# Editing a minibinder against PstB 3

The target is the bacterial phosphate import ATP-binding protein PstB 3.

Target sequence: MSIYDNIAFGPRTHGIRAKLKLDEIVENSLKAAAIWEETKDRLKKSALSLSGGQQQRLCIARALAVEPEVLLMDEPTSALDPISTSKIEDLVGELKMNYTIAIVTHNMQQAARISDKTAFFLLGDMIEYSTTDDIFSMPHDKRTEDYITGRFG

Starting binder, 76 residues: MDEREVALALLLVIYRRRGFEGRFLAATRPEDLEEVKEEMRELQESGELDRMSEEEIERRLEEAARHLGFTFSPRR

The predicted pose of the binder on its target:
């Protein structure tokens, strides 16, 4: 699937068919995900030609194209090198000014850097939900404390 | 049923099945997680989760990522 079609899929599914409108959405979404300059001359080429970090930003652009109220991300940096991870975190810092962002992650330092509220889930159950500062410095549940300190092993 | 809440519930189920012990949901603003908890409970009580393979769950998550404000990171 091309870069263009990756971004346009959601809007098309929601009924947007006019080429001019789709072109605008694709450009704005790629700009918002900080990958427009890297992709503007190759929109019809395969998204598989992009690096892992570029593909992650493309996934963010695709999600933004449907104009979500909340942007939900599943482990957005777990497969990335440190430089690409930093770029995604910088991008999240910019996006949070306009979106509610929720990230599912096992990376405690990342959660602490980017969020105001954090929920800890253990085996699918929500164990506790509090401010990010509290959950990492003063967790209320022993299971949370043990996980954060590495006592679960 | 809110598609985003279903996607989050399915994520948590797949992490449980893969033996991951803990996950953090980190939000930049307050998020109402009570609806997510209720969706999880309803899916478990219906028996629907017991009937879905990990492959089917991944397929649903990939489809959701194509048209929702959601990014999914499969292992591939």
């Amino acid at each position: 699937m091309s870069i263009y079609d990756n971004i346009a899929f959601g809007p098309r599914t929601h009924g947007i068919r006019a080429k001019l409108k789709l072109d605008e959405i694709v450009e704005n979404s790629l700009k918002a995900a900080a990958i427009w300059e890297e992709t503007k001359d190759r929109l019809k080429k395969s998204a598989l030609s992009l690096s892992g970090g570029q593909q992650q930003r493309l996934c963010i652009a695709r999600a933004l194209a449907v104009e979500p109220e909340v942007l939900l991300m599943d482990e957005p940096t777990s497969a990335l090198d440190p430089i690409s991870t930093s770029k995604i975190e910088d991008l999240v810092g910019e996006l949070k000014m306009n979106y509610t962002i929720a990230i599912v992650t096992h990376n405690m330092q990342q959660a602490a850097r980017i969020s105001d509220k954090t929920a800890f889930f253990l085996l699918g159950d929500m164990i506790e939900y509090s401010t990010t500062d509290d959950i990492f410095s003063m967790p209320h549940d022993k299971r949370t404390e043990d996980y954060i300190t590495g006592r679960f092993g | 049923m809110d598609e985003r809440e279903v996607a989050l519930a399915l994520l948590l189920v797949i992490y449980r099945r893969r033996g991951f012990e803990g996950r953090f949901l980190a939000a930049t603003r307050p998020e109402d997680l009570e609806e997510v908890k209720e969706e999880m409970r309803e899916l478990q009580e219906s028996g629907e989760l017991d009937r879905m393979s990990e492959e089917e769950i991944e397929r649903r998550l990939e489809e959701a990522a194509r048209h929702l404000g959601f990014t999914f990171s499969p292992r591939r």

Every structure here is predicted, and every verdict on binding is computed from those structures rather than measured.

## Phe20Arg

The prediction for Phe20Arg suggests much poorer binding than for the incumbent, our best design so far, which is now the starting binder. Its loop residue Phe20 only grazes the target's Leu123, yet with arginine there the binder cannot be placed reliably. So light a contact does not explain the loss.

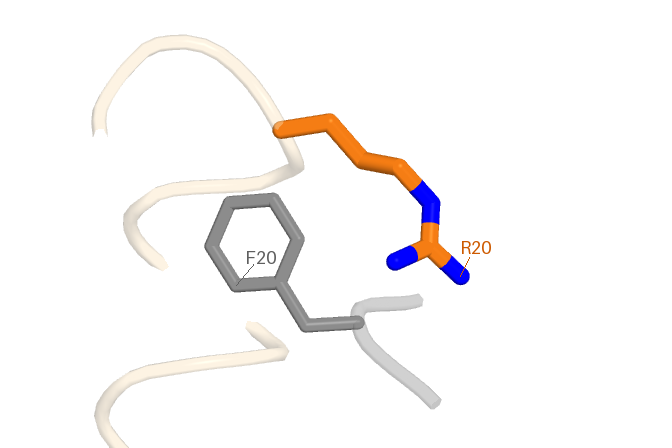
Phe20Arg is overlaid on the earlier pose, old side chain gray and new orange, with no target residue (blue in other close-ups) near enough to draw. The close-ups each come from a single predicted structure, whose polar contacts are dashed; the description keeps to bonds found in a majority of the models.

## Leu25Trp

Against the incumbent, Leu25Trp is computed to be far worse. Leu25, on the binder's strand, pairs its backbone with the target's Ala119 and rests against Ala102 and Phe121. Tryptophan yields no trustworthy pose, perhaps because its double ring is too large for that space.

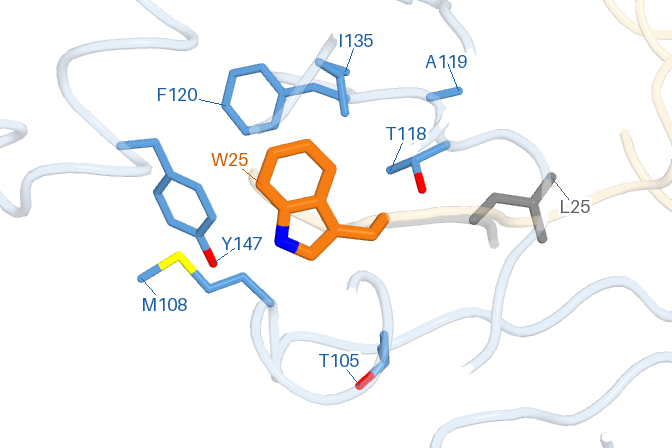
Leu25Trp is shown with target residues including Thr118, Ala119 and Phe120.

## Ala27Val/Thr28Ile

Ala27Val/Thr28Ile seems to hurt predicted binding badly. Further along the strand, Ala27 bonds to the target's backbone at Asp116 and Lys117, while Thr28 touches the target's Lys96 and hydrogen-bonds to Ile101 through both backbone and hydroxyl. Isoleucine lacks that hydroxyl, but with two edits and no dependable pose, we cannot assign blame.

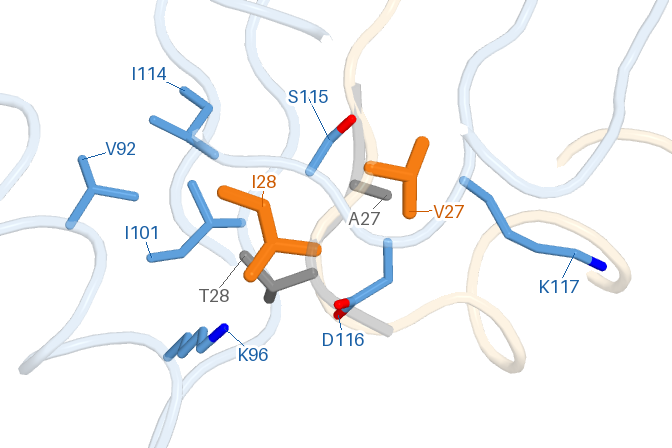
Ala27Val/Thr28Ile appears beside the target's Lys96, Ile101, Asp116 and Lys117.

## Ser73His

With Ser73His, the modelled complex is likely much looser than the incumbent's. Ser73, in the binder's tail, hydrogen-bonds to the backbone of the target's Asp74 and Glu75. The variant has no clear placement, and a histidine ring may be unable to copy those short-range bonds.

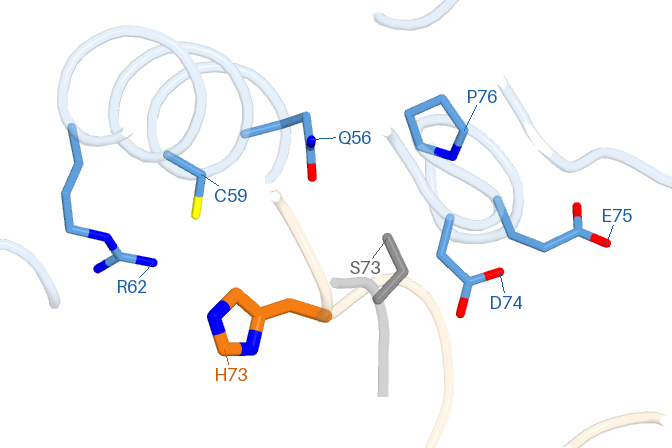
Ser73His is drawn near the target's Asp74, Glu75 and Pro76.

## Phe24Ile

Modelling Phe24Ile points to much weaker binding. On the binder's strand, Phe24 nestles among the target's His106, Met108, Thr118, Phe120, Phe136 and Tyr147. Isoleucine leaves the pose uncertain, suggesting that this aromatic-rich pocket needs more than a short hydrophobic branch.

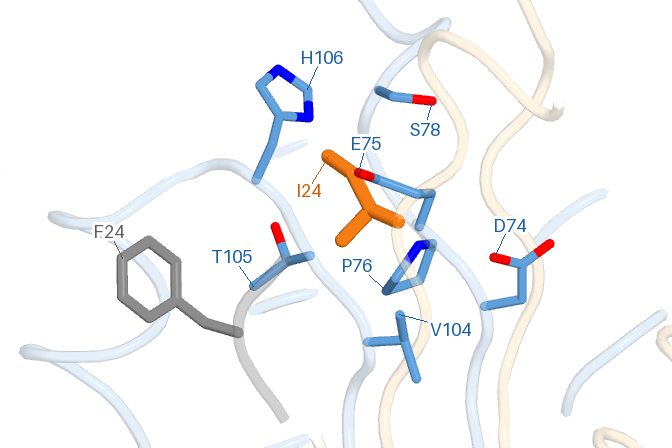
Phe24Ile is overlaid on the earlier pose, near the target's Glu75, Val104, Thr105 and His106.

## Gly22Asn/Thr71Gln

Beside the incumbent, Gly22Asn/Thr71Gln is predicted to fare far worse. The backbone of Gly22, just before the strand, bonds to the target's Tyr147, and Thr71 in the tail leans on the target's Cys59 and Ile60. No convincing pose emerges. Losing glycine's flexibility could be responsible, as could putting a long polar amide on a hydrophobic patch.

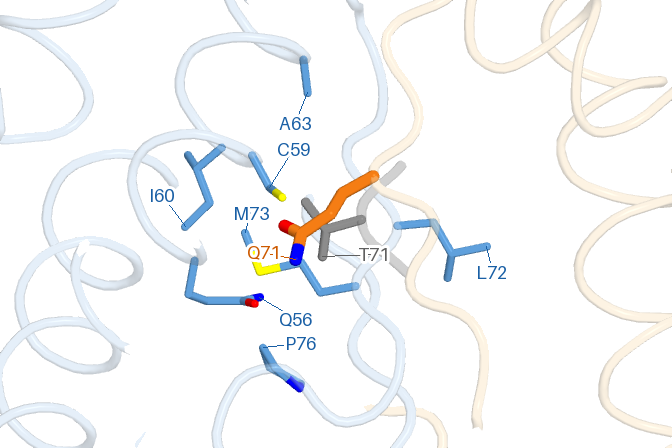
Thr71Gln is shown among the target's Gln56, Cys59, Ile60 and Met73.

## Arg23Ile

Arg23Ile appears very damaging to computed binding. The strand's Arg23 forms a salt bridge with the target's Glu75 and lies against Val104 and His106. Isoleucine has neither the charge nor the reach, which may be why the binder finds no reliable position.

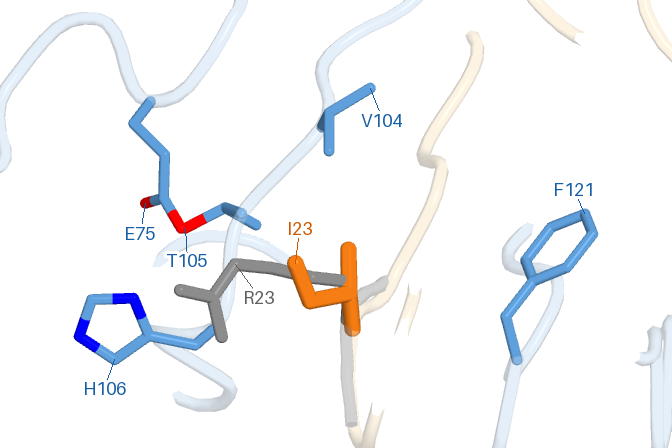
Arg23Ile appears with the target's Glu75, Val104, His106 and Phe121.

## Lys37Ile

The complex bearing Lys37Ile is expected to be much tighter, and this variant becomes the incumbent. On the binder's second helix, Lys37 touches the target's Met126; isoleucine keeps that contact and adds Tyr129. A hydrophobic branch plausibly suits these neighbours better than a charged chain.

The change also spreads. The binder's Met1 picks up the target's Glu69 and Val70, while Arg4, Leu11 and Leu12 in the binder's first helix lose contacts, so part of the gain may come from rearrangement.

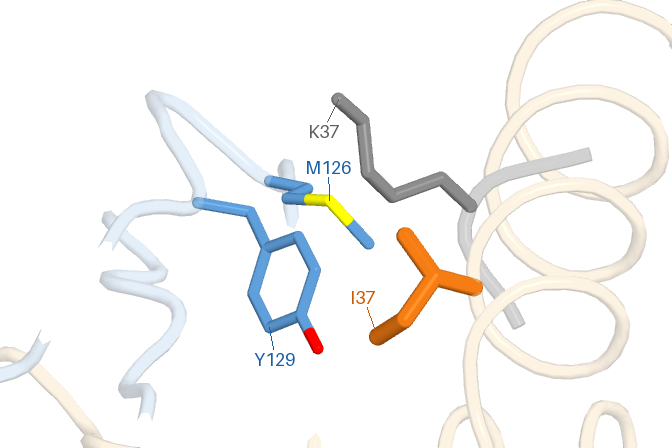
Lys37Ile is shown by the target's Met126 and Tyr129, with the old binder overlaid on the new pose.

## Tyr15Phe

The calculation for Tyr15Phe suggests far poorer binding. In the new incumbent, Tyr15 on the first helix just brushes the target's Gly124. Phenylalanine, lacking the hydroxyl, settles against the target's Val104 instead, and the binder's Met1 loses its new contacts. The helix may be shifting unfavorably.

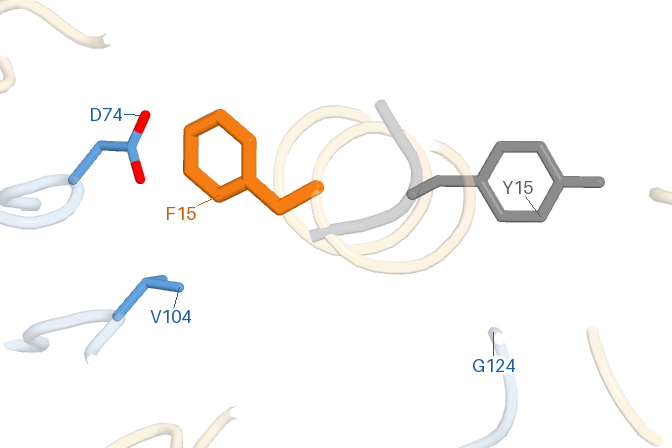
Tyr15Phe is drawn with the target's Asp74, Val104 and Gly124.

## Ala26Ile/Thr71Ile

Compared with the incumbent, Ala26Ile/Thr71Ile comes out worse in the prediction. Strand position 26 extends its reach from the target's Ala111 to Ile103, Ile114, Ser115 and Thr118. Tail position 71 keeps the target's Cys59 and Ile60 and adds Ala63, Leu71 and Met73. Meanwhile, the binder's Val6 and Arg29 lose contacts. Extra packing need not help, then, and either isoleucine could be crowding its site.

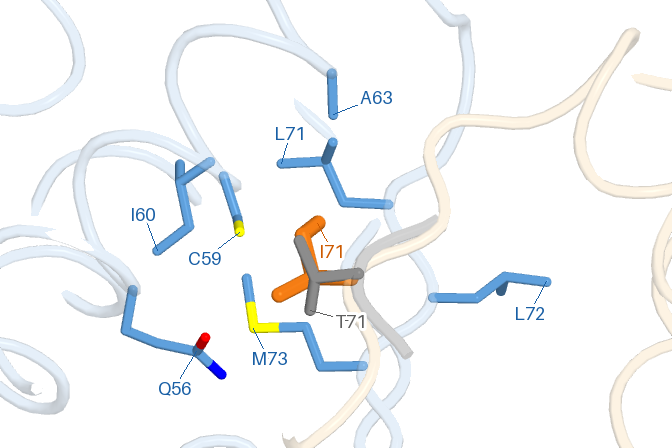
Thr71Ile appears among the target's Cys59, Ile60, Ala63, Leu71 and Met73.

## Thr28Ile/Ile37His

Thr28Ile/Ile37His seems to cost a great deal of predicted binding. It removes the hydroxyl that bonds to the target's Ile101 and replaces the isoleucine against Met126 and Tyr129 with a more polar ring. Both variants containing Thr28Ile lack a credible pose, which casts suspicion on that edit without isolating it.

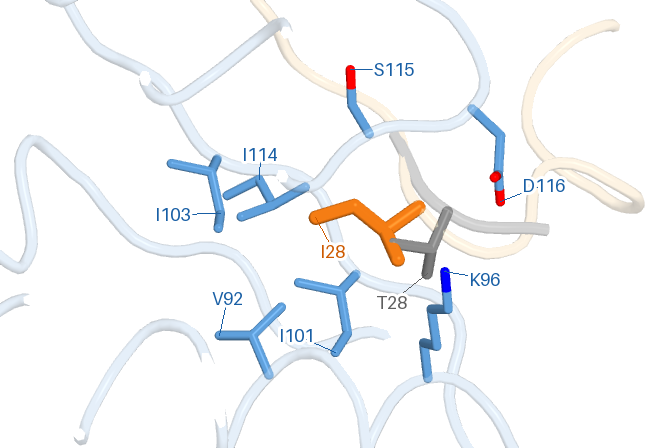
Thr28Ile is shown near the target's Val92, Lys96, Ile101 and Ile103.

## Leu33Trp

Leu33Trp likely gives a much looser complex, by prediction. In the incumbent, Leu33 on the second helix sits against the target's Val70 and Thr100. Tryptophan adds Ala102, but the binder's Arg16 loses its salt bridge to the target's Asp74, and the binder's Met1 and Val6 lose packing. The ring may be nudging the first helix aside.

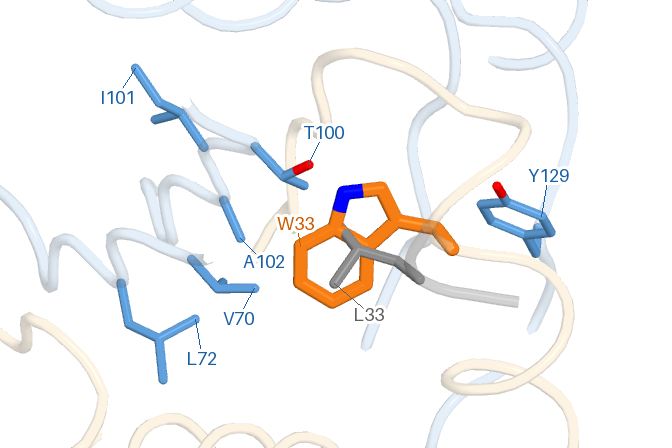
Leu33Trp is drawn beside the target's Val70, Thr100 and Ala102.

## Arg23Gly/Ile37Tyr

Modelling Arg23Gly/Ile37Tyr indicates much poorer binding. Glycine preserves the strand's backbone bond to the target's Phe121 but gives up the Glu75 salt bridge and the His106 contact. Tyrosine on the second helix keeps the target's Tyr129 and loses Met126. Either could matter, though the first echoes Arg23Ile.

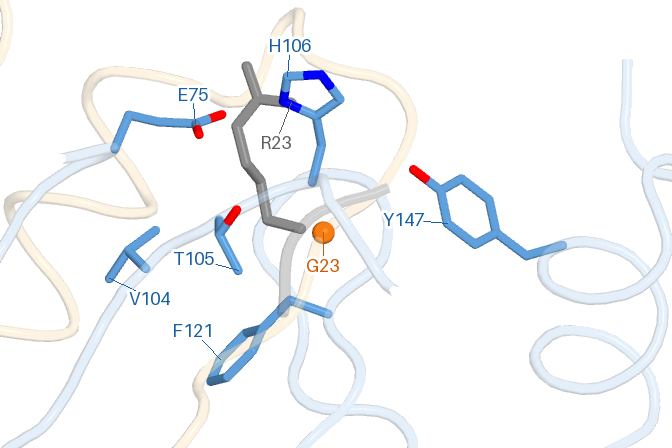
Arg23Gly appears with the target's Glu75, His106 and Phe121.

## Ala27Leu/Thr71Val

Against the incumbent, Ala27Leu/Thr71Val is computed to be better, so both edits are carried forward with Lys37Ile. Leu27 retains the strand's backbone bonds and now reaches the target's Ala102 and Tyr129. Val71 swaps threonine's hydroxyl for a methyl, adding the target's Met73 to Cys59 and Ile60. Both plausibly improve the hydrophobic fit, and we cannot divide the credit.

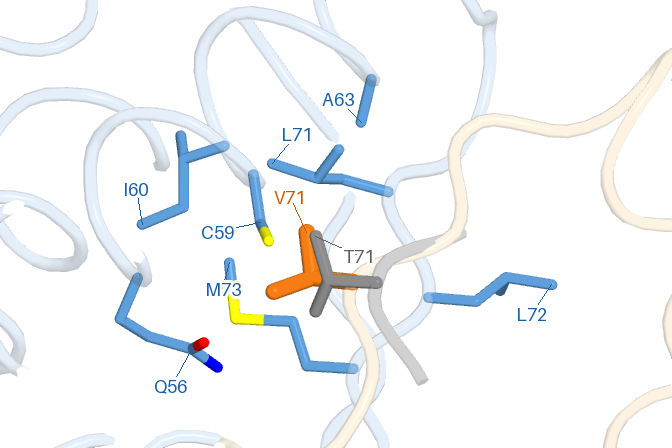
Thr71Val is shown among the target's Cys59, Ile60 and Met73.

## Val13Ile

Val13Ile seems not to matter for predicted binding, and the incumbent stays. Either side chain on the first helix touches the target's Asp74 and Val104, so the extra carbon finds no new partner.

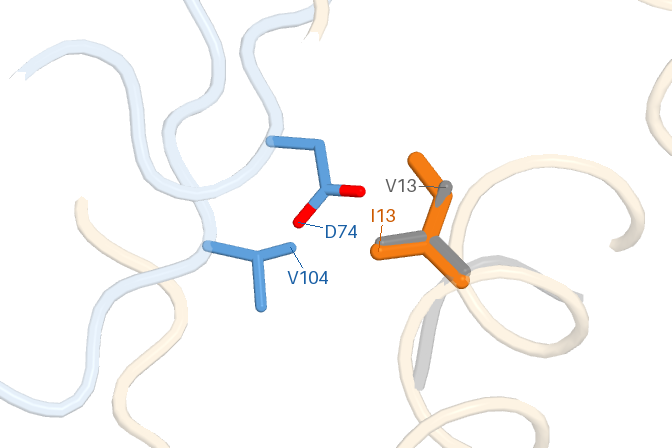
Val13Ile is drawn against the target's Asp74 and Val104.

## Glu21Leu

The complex with Glu21Leu is expected to be about as tight as the incumbent's, and the edit is not kept. This loop position trades packing against the target's His106 for a backbone bond with Leu123, perhaps an even exchange.

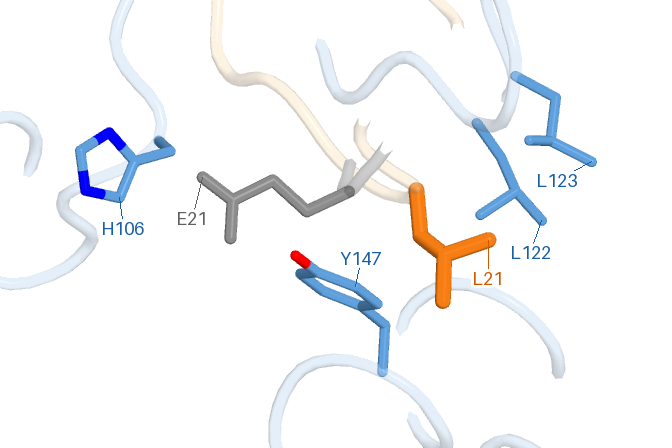
Glu21Leu appears near the target's His106, Leu122, Leu123 and Tyr147.

## Leu10Tyr/Arg18Tyr

The prediction for Leu10Tyr/Arg18Tyr suggests far weaker binding. On the first helix, position 10 keeps the target's Leu72, exchanges Ala102 for Val104 and bonds to the backbone of Met73. Loop position 18 leaves the target's Leu123 and Gly124 for Asp74 and Val104. The binder's Met1 and Val13 lose contacts, so the new rings may win their hydrogen bonds by unseating the helix.

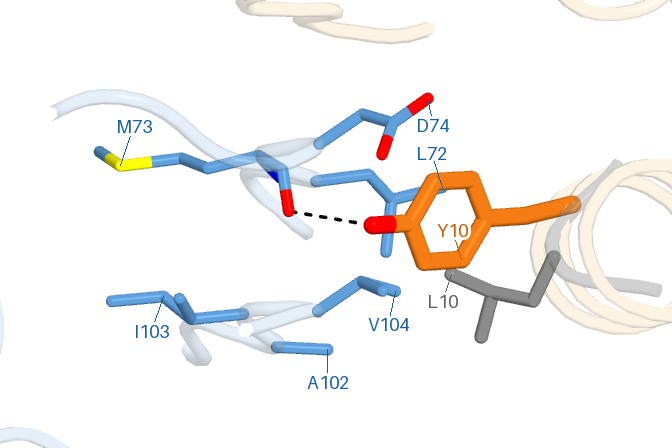
Leu10Tyr is shown with the target's Leu72, Met73, Ala102 and Val104.

## Pro30Ala

Pro30Ala and the incumbent are computed to be roughly equivalent, so proline stays. At the start of the second helix, Pro30 rests on the target's Asp116 and Lys117. Alanine keeps the latter contact and makes a backbone hydrogen bond to the former, a gain possibly offset as the binder's Glu31 nears that same negatively charged aspartate.

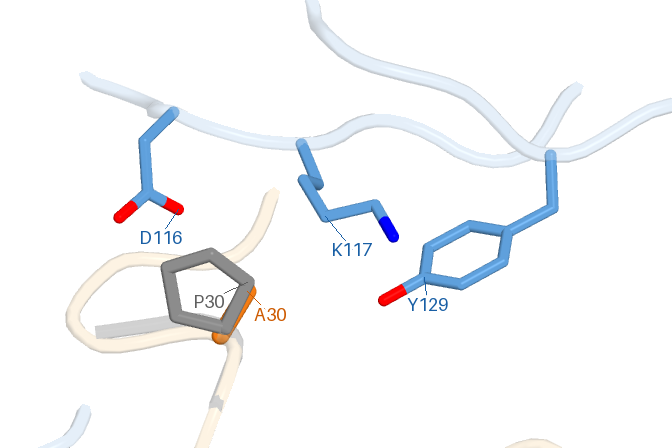
Pro30Ala is drawn beside the target's Asp116, Lys117 and Tyr129.

## Ala27Leu/Lys37Ile/Thr71Val and what the target wants

The best design overall carries Ala27Leu/Lys37Ile/Thr71Val. It has a confidently modelled interface and is predicted to bind far better than the starting binder.

Final sequence: MDEREVALALLLVIYRRRGFEGRFLALTRPEDLEEVIEEMRELQESGELDRMSEEEIERRLEEAARHLGFVFSPRR

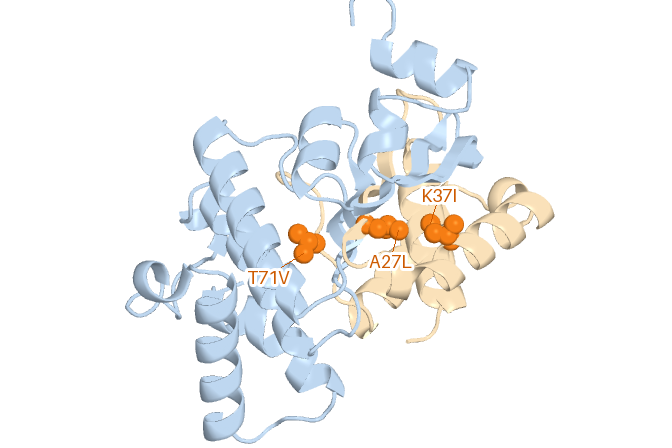
The whole final complex shows the target in pale blue and the binder in pale orange, with the side chains of Ala27Leu/Lys37Ile/Thr71Val as orange spheres.

The predictions favor a binder whose strand, positions 23 to 28, pairs with the target's strands, while its tail follows the target's backbone from Leu72 to Asp74. On the binder's strand, they favor arginine at 23 for the target's Glu75, phenylalanine at 24 for the aromatic pocket, leucine over tryptophan at 25, and probably threonine's hydroxyl at 28. In the tail, small polar serine is preferred to histidine at 73.

Around those anchors, they favor modest aliphatic side chains: isoleucine at 37 against the target's Met126 and Tyr129 and, as a pair, leucine at 27 and valine at 71. Binder positions 13, 21 and 30 tolerate the edits tried, whereas Tyr15 and Phe20 are best retained despite their light contacts.

They disfavor removing the anchors' charge or aromatic ring, and adding bulk such as tryptophan at 33 or paired tyrosines at 10 and 18. A larger side chain can gain contacts of its own while the complex as a whole is predicted to weaken.